Substitutions in a nanobody against the MGS-like domain of carbamoyl phosphate synthase

The target is the MGS-like domain of the carbamoyl phosphate synthase large chain from Macrococcus caseolyticus. The binder is a nanobody of 112 residues, and both chains are numbered sequentially along the sequences shown.

Target sequence: LQVKDHGTVLITVADKDKAEALGLAKRFHEVGYRIMATSGTAKLLKENDIPVVEVSKIGNEFNLLDVIRDGHVQIVINTMTKGKQIERDGFQIRRDSVDNGVPCLTSLDTARALLEVIESMTFNMNQM

Starting nanobody sequence: EVQLVESGGGLVQAGGSLRLSCVASGIIDIDYNMAWYRQPPGNERDWVATIIRNIKLYADSVKGRFTVSRDNAKNTLYLQMNSLEPEDTATYYCWDDFNGIWGQGTLVTVSS

Structure prediction before any mutation:
Amino acid sequence: LQVKDHGTVLITVADKDKAEALGLAKRFHEVGYRIMATSGTAKLLKENDIPVVEVSKIGNEFNLLDVIRDGHVQIVINTMTKGKQIERDGFQIRRDSVDNGVPCLTSLDTARALLEVIESMTFNMNQM
Amino acid sequence: EVQLVESGGGLVQAGGSLRLSCVASGIIDIDYNMAWYRQPPGNERDWVATIIRNIKLYADSVKGRFTVSRDNAKNTLYLQMNSLEPEDTATYYCWDDFNGIWGQGTLVTVSS
Repeated sequence: LQVKDHGTVLITVADKDKAEALGLAKRFHEVGYRIMATSGTAKLLKENDIPVVEVSKIGNEFNLLDVIRDGHVQIVINTMTKGKQIERDGFQIRRDSVDNGVPCLTSLDTARALLEVIESMTFNMNQM
Repeated sequence: EVQLVESGGGLVQAGGSLRLSCVASGIIDIDYNMAWYRQPPGNERDWVATIIRNIKLYADSVKGRFTVSRDNAKNTLYLQMNSLEPEDTATYYCWDDFNGIWGQGTLVTVSS
């Protein structure tokens, strides 16, 4: 895993996860990632001064599936796993992510662990 | 139509080791995210480990003791558990991120 330039992380999480996701989004932003999010998550990030690009839900033009398919997203965080494990929209997100080689994380624990690795790599690059 | 079947659980003394297996049937994308979770008695499922391609991620409570791996030729995800502690007692579940599917679980009991 190599982090050289700004990548994009797409965040679409259940309401109960939004507070924890805010902290992770801030940390992703600090290491140079752009943040994309669906409306509820995007509102929370904006209220906390985290730059975010809002993406539309599935069914609208230029929705989150379009950004995944176009190669704009390097990491997807979709956390329906702490409540309901399966939903129709969540399945489509995961399917398109796999089809386009994009990691799709369904747990904030996994997302935090991956971010810690990314932070370690970014810190090392910045010390060069 | 994808099914996950865990095996390898059992009773083991503290300090011992177990290797769990999760065999996938049907069509899966094993190159993508698969994970192990565990559910201690009377508690919610907790994340244990995730494998993303060749990247292995672990919960703090199991780092250095557990290793996740997979064998794509056998459609099998593994969890090697070393230095087991009574706190590791739980039903261990395999999770397929792509299909959103849980296995049936395999019980691990670690005695003092």

The target surface discussed here is built from helices and loops. The helices contribute Phe91, Arg94, Arg95, Val98, Asp109, Thr110, Ala113, Leu114, Glu116 and Val117; the loops contribute Leu1, Val3, Pro103, Cys104, Leu105, Thr106 and Ser107. It thus mixes greasy patches with positive charge at Arg94 and Arg95 and polar groups around Thr106. The starting nanobody could not be placed on the target with confidence, so its contacts are left unstated.

All structures here are computed, and each effect was inferred by setting a prediction model's interface scores side by side; nothing was measured. In each step, substitutions were made in the reference, the best design so far.

1. Step 1 tested L57Y in CDR2 of the nanobody, exchanging a greasy side chain for a larger aromatic one with a hydroxyl. What Leu57 touched in the reference was uncertain. The substitution was predicted to be harmful, and the reference was kept. Tyr57 had no reliable placement either, so the contacts offer no explanation.

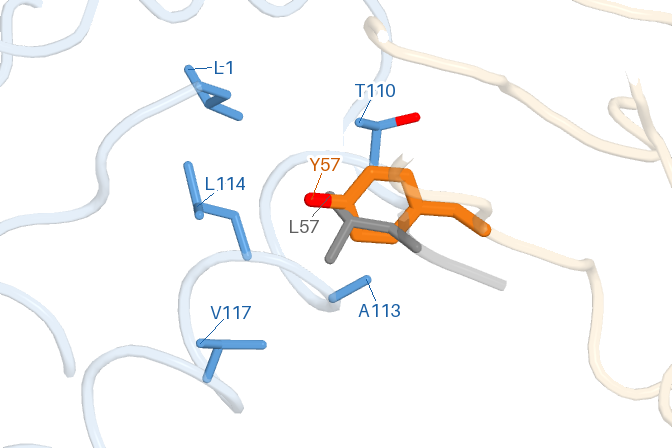
Close-up of L57Y with target residues Leu1, Thr110, Ala113, Leu114 and Val117; the old side chain is gray, the new one orange and the target blue. In every panel, a dashed line is a polar contact in that particular model; the discussion ignores those that don't recur across predictions.

2. Step 2 combined R53K in CDR2 with D97L in CDR3. The first kept a positive charge; the second replaced a negative charge with a greasy side chain. Neither original residue had a dependable set of contacts. The pair ranked worse, and the reference stayed unchanged. The new contacts were equally unclear, so the result can be neither explained nor divided between the two.

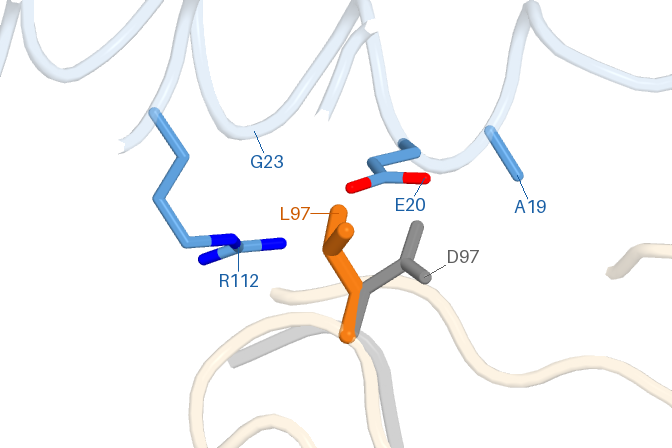
Close-up of D97L, the old binder laid onto the new pose, with target residues Ala19, Glu20, Gly23 and Arg112.

3. Step 3 made T50N in CDR2, trading one small polar residue for a slightly larger one. The contacts of Thr50 were still unresolved. The variant was a poorer predicted binder and was set aside. Asn50 could not be placed reliably, leaving the cause open.

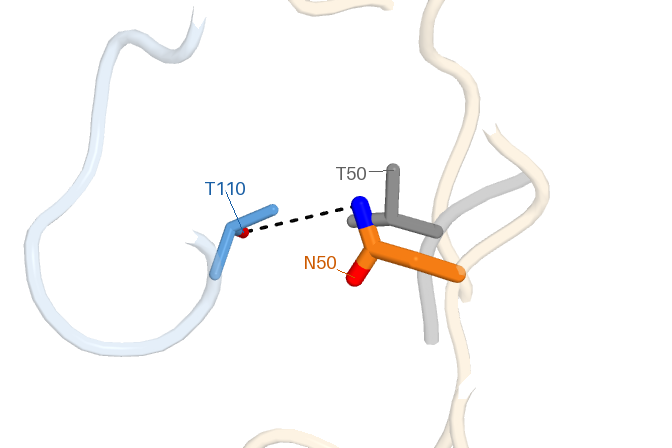
Close-up of T50N with target residue Thr110.

4. Step 4 introduced G100L in CDR3. Glycine has no side chain to offer a partner, and its surroundings in the reference were uncertain. The substitution was computed to be highly favorable, and the design carrying Leu100 became the reference. The nanobody now had a confident predicted pose, with Leu100 packed against target Arg94. Leucine probably helped by supplying nonpolar surface that glycine lacks.

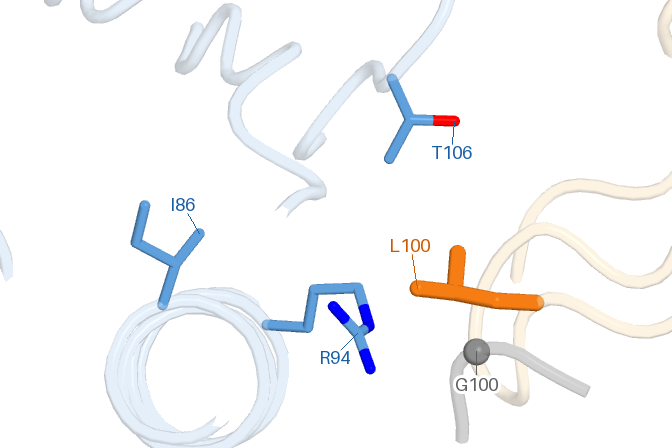
Close-up of G100L with target residues Ile86, Arg94 and Thr106.

5. Step 5 paired Y32T in CDR1 with R53I in CDR2. Tyr32 had packed on target Val98, and its side chain had hydrogen-bonded to the backbone of Cys104; Arg53 had only grazed Leu1. The pair was predicted to be harmless, ranking about level, so the reference was retained. Thr32 kept just a slight contact with Val98, while Ile53 packed on Leu1 and the nanobody's Ile55 gained packing on Val3. The new greasy contacts may have offset what the smaller Thr32 gave up.

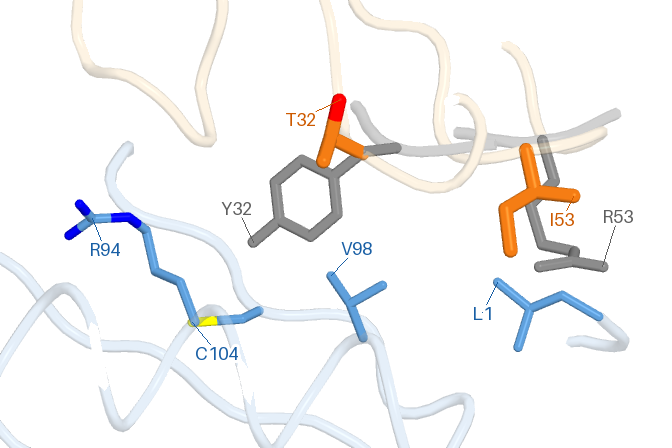
Close-up of Y32T + R53I with target residues Leu1, Arg94, Val98 and Cys104.

6. Step 6 joined N33P in CDR1 to N54S in CDR2. The side chain of Asn33 had hydrogen-bonded to the backbone of target Cys104, whereas Asn54 had no stable contact. This variant ranked far worse and was not carried forward. Pro33 made only weak contact with Cys104 and Leu105, Ser54 gained nothing lasting, and Tyr32 also lost its hydrogen bond to Cys104. A proline side chain cannot hydrogen-bond, which probably contributed, though N54S was not tested apart.

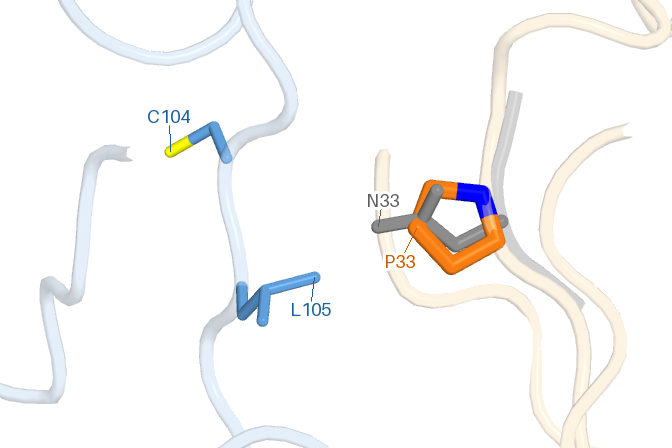
Close-up of N33P with target residues Cys104 and Leu105.

7. Step 7 made Y32A alone in CDR1. As before, Tyr32 packed on target Val98 and hydrogen-bonded through its side chain to the backbone of Cys104. The change was computed to be favorable, and Ala32 entered the reference. Yet Ala32 had no lasting contact with the target. The listed contacts therefore do not explain the gain; they show only that this tyrosine's interactions were dispensable in the model.

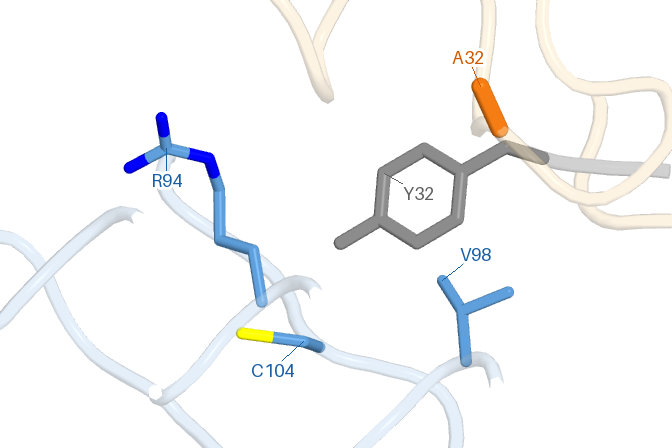
Close-up of Y32A with target residues Arg94, Val98 and Cys104.

8. Step 8 combined D31G in CDR1 with I55L in CDR2. Asp31 had packed on target Val98, and Ile55 on Val3. The double variant was a better predicted binder, so Gly31 and Leu55 both joined the reference. Gly31 retained only a trace of contact with Val98, while Leu55 packed on Leu1 instead of Val3. Leucine's different branching may have suited that greasy neighbor, but the two effects cannot be separated.

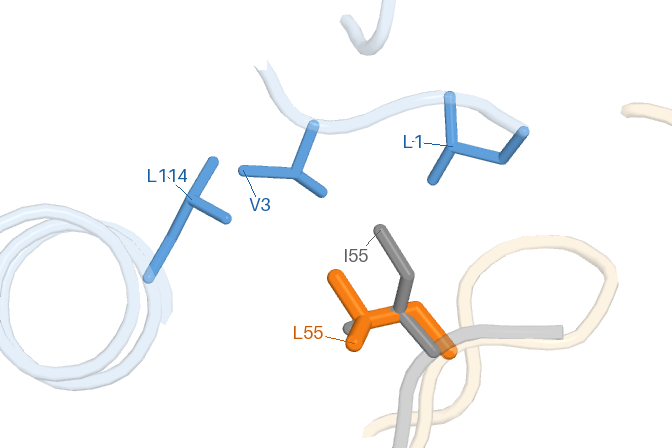
Close-up of I55L with target residues Leu1, Val3 and Leu114.

9. Step 9 made F98D in CDR3. Phe98 had packed across target Phe91, Arg94, Arg95 and Val98, and its backbone had hydrogen-bonded to Arg94. The substitution was predicted to be severely harmful, and Phe98 was kept. Asp98 packed only on Val98, and the salt bridge between the nanobody's Asp29 and target Arg95 disappeared. The likely reason is that a small, charged side chain cannot replace the broad aromatic surface of phenylalanine.

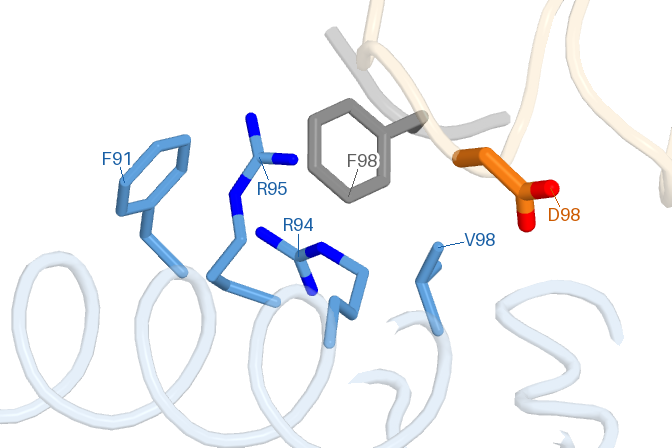
Close-up of F98D with target residues Phe91, Arg94, Arg95 and Val98.

10. Step 10 changed two CDR3 positions together, D97Y + L100V. Asp97 had packed on target Thr106 and hydrogen-bonded to both its side chain and its backbone; Leu100 had packed on Arg94. The pair ranked far worse, leaving the reference as it was. Neither new residue had a trustworthy position. Tyrosine lacks aspartate's negative charge and valine is smaller than leucine, so either change could have contributed.

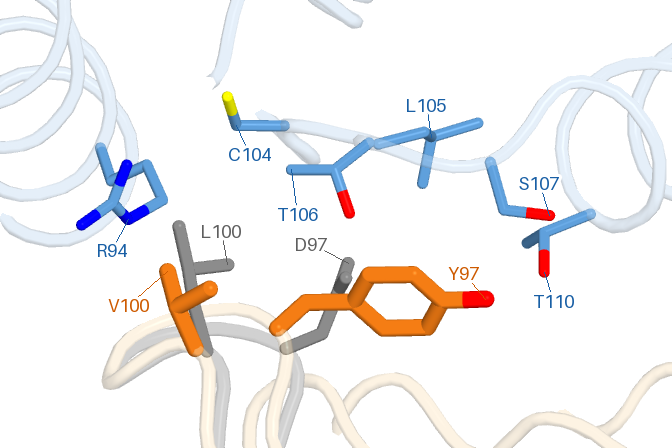
Close-up of D97Y + L100V, the variant laid onto the reference's pose, with target residues Arg94, Cys104, Leu105, Thr106, Ser107 and Thr110.

11. Step 11 put R53I in CDR2 together with L100E in CDR3. Arg53 had packed on target Leu1, and Leu100 on Arg94. The combination was computed to be strongly unfavorable and was dropped. Even so, Ile53 still packed on Leu1, and Glu100 both packed on Arg94 and formed a salt bridge with it. The contacts do not account for this loss; an added salt bridge was plainly no guarantee of a better prediction.

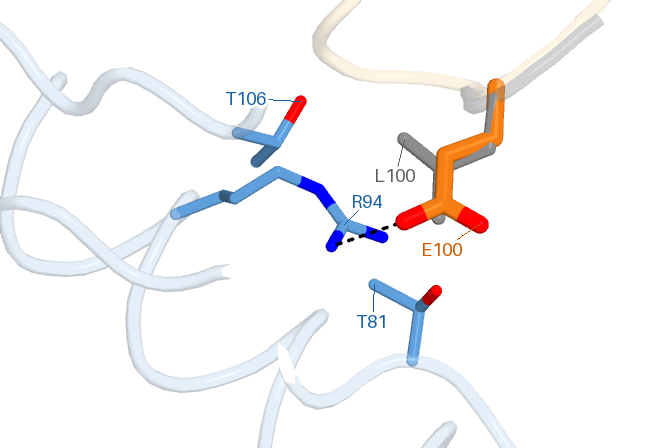
Close-up of L100E with target residues Thr81, Arg94 and Thr106.

12. Step 12 combined L57M in CDR2 with L100W in CDR3. Leu57 had packed on target Ala113 and Leu114, and Leu100 on Arg94. The result was a much poorer predicted binder, and both leucines remained. Neither Met57 nor Trp100 could be located with confidence. Tryptophan's bulk may have been hard to accommodate, but the pairing leaves the blame unassigned.

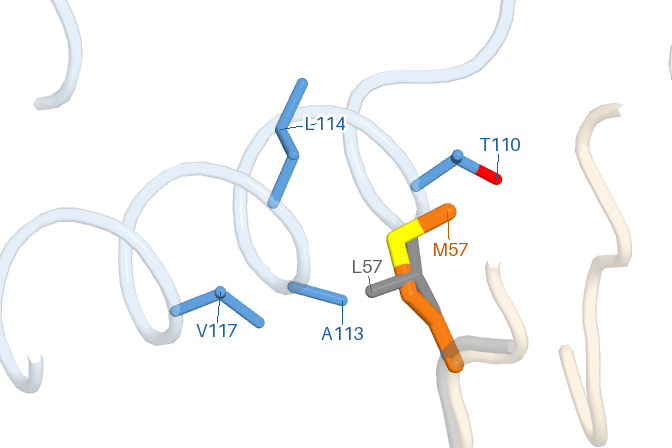
Close-up of L57M with target residues Thr110, Ala113, Leu114 and Val117.

13. Step 13 tested L100F alone in CDR3, where Leu100 had packed on target Arg94. The variant ranked about the same, and the reference kept its leucine. Phe100 packed on Thr81, Arg94 and Thr106, and the nanobody's Trp47 gained packing on Thr110. Against that, Asp97 lost its hydrogen bond to the backbone of Thr106. These gains and losses may have roughly cancelled.

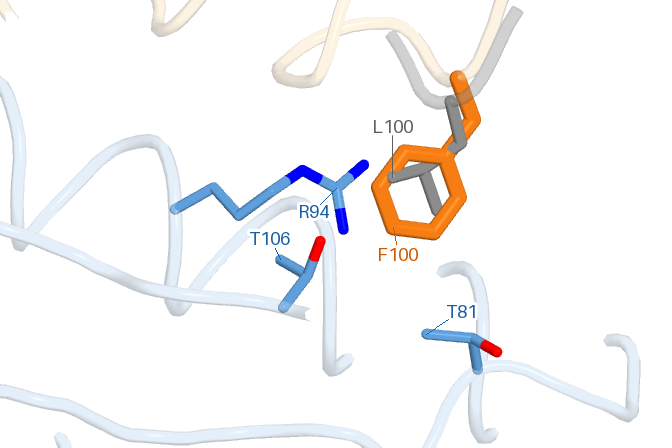
Close-up of L100F with target residues Thr81, Arg94 and Thr106.

14. Step 14 paired D29F in CDR1 with L55I in CDR2. Asp29 had formed a salt bridge with target Arg95, and Leu55 had packed on Leu1. The pair was predicted to be harmful and was not adopted. Phe29 found no stable partner, and Ile55 moved to Leu114. The nanobody's Ile52 shifted from Leu1 to Pro103, while Arg53 lost its packing on Leu1. Uncharged phenylalanine cannot maintain a salt bridge, a plausible part of the loss.

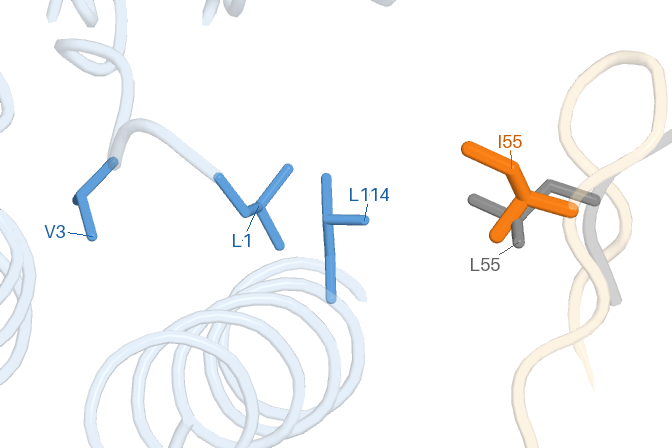
Close-up of L55I, from the pair D29F + L55I, with target residues Leu1, Val3 and Leu114.

15. Step 15 combined G31N in CDR1 with L55I in CDR2. Gly31 had made only a faint contact with target Val98, and Leu55 had packed on Leu1. The variant ranked worse, so the reference stood. Asn31 touched Val98 no more firmly than glycine had, and Ile55 exchanged its packing on Leu1 for a marginal contact with Leu114. That lost greasy contact may explain the result, although G31N cannot be excluded.

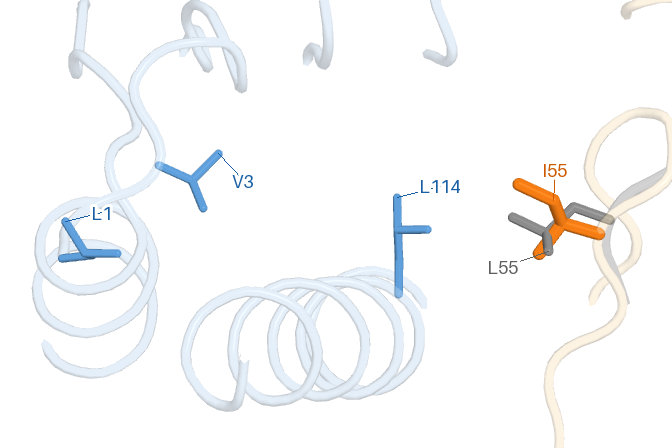
Close-up of L55I, from the pair G31N + L55I, with target residues Leu1, Val3 and Leu114.

16. Step 16 made D97N alone in CDR3. Asp97 had packed on target Thr106 and hydrogen-bonded to its side chain and backbone. The substitution was computed to be very unfavorable, and Asp97 was retained. Asn97 had no dependable placement. Because asparagine is close to aspartate in size but uncharged, the negative charge itself probably mattered.

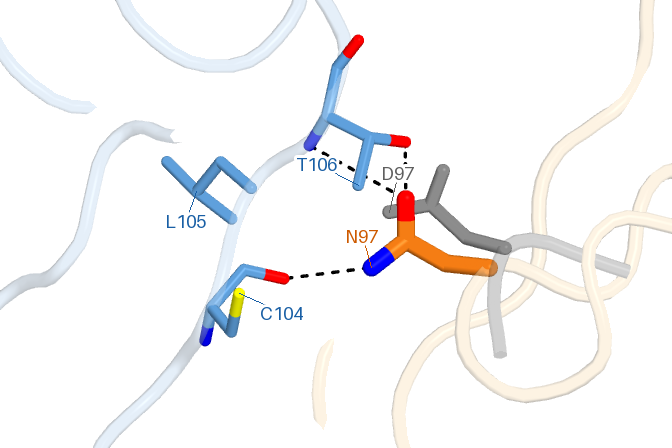
Close-up of D97N with target residues Cys104, Leu105 and Thr106.

The best design overall was therefore the one reached in step 8, carrying G100L + Y32A + D31G + I55L. It ranked far better than the starting nanobody and had a confident predicted interface.

Final nanobody sequence: EVQLVESGGGLVQAGGSLRLSCVASGIIDIGANMAWYRQPPGNERDWVATIIRNLKLYADSVKGRFTVSRDNAKNTLYLQMNSLEPEDTATYYCWDDFNLIWGQGTLVTVSS

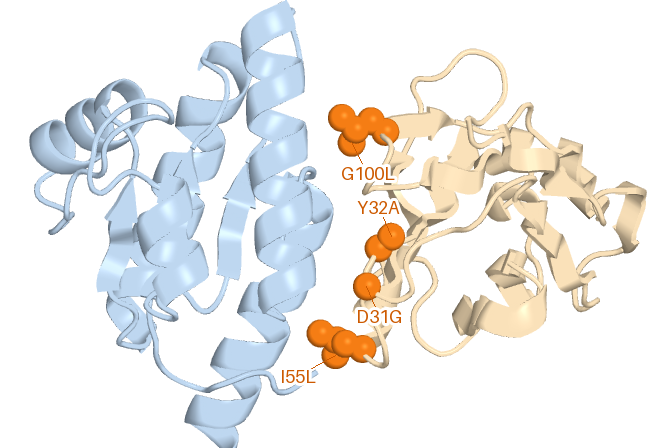
The whole final complex, with the target pale blue, the binder pale orange and the side chains that differ from the start shown as orange spheres.

What this target wants from a binder, as far as the predictions favor one choice over another, begins with CDR3. Position 97 favors aspartate, which engages target Thr106; even the close mimic asparagine was strongly disfavored. Position 98 favors a large aromatic side chain against Phe91, Arg94, Arg95 and Val98, not a small acid. Position 100 favors leucine or phenylalanine beside Arg94 over glycine. Valine, glutamate and tryptophan fared badly there, but only in paired substitutions.

In CDR1, the predictions favor an acid at position 29 facing Arg95 and asparagine at position 33 reaching the backbone of Cys104, though the evidence for each comes from a pair. Position 32 favors alanine over tyrosine. Glycine at position 31 belongs to the best design, but its own contribution is unproven.

In CDR2, threonine at position 50, which packs on and hydrogen-bonds to Thr110, is favored over asparagine. Leucine at position 57 suits Ala113 and Leu114 and is favored over tyrosine. Leucine at position 55 packs on Leu1 and appeared preferable to isoleucine, always alongside another change. Position 53 remains unsettled.

The broader advice is to keep greasy surface against the target's greasy patches, preserve the acid at Thr106, and avoid judging a substitution by its contact list alone: Y32A lost contacts and ranked better, while the pair containing L100E gained a salt bridge and ranked far worse. One possible weakness remains, since the nanobody's Asp60 lies near target Glu116, a pairing of like charges that no step tested.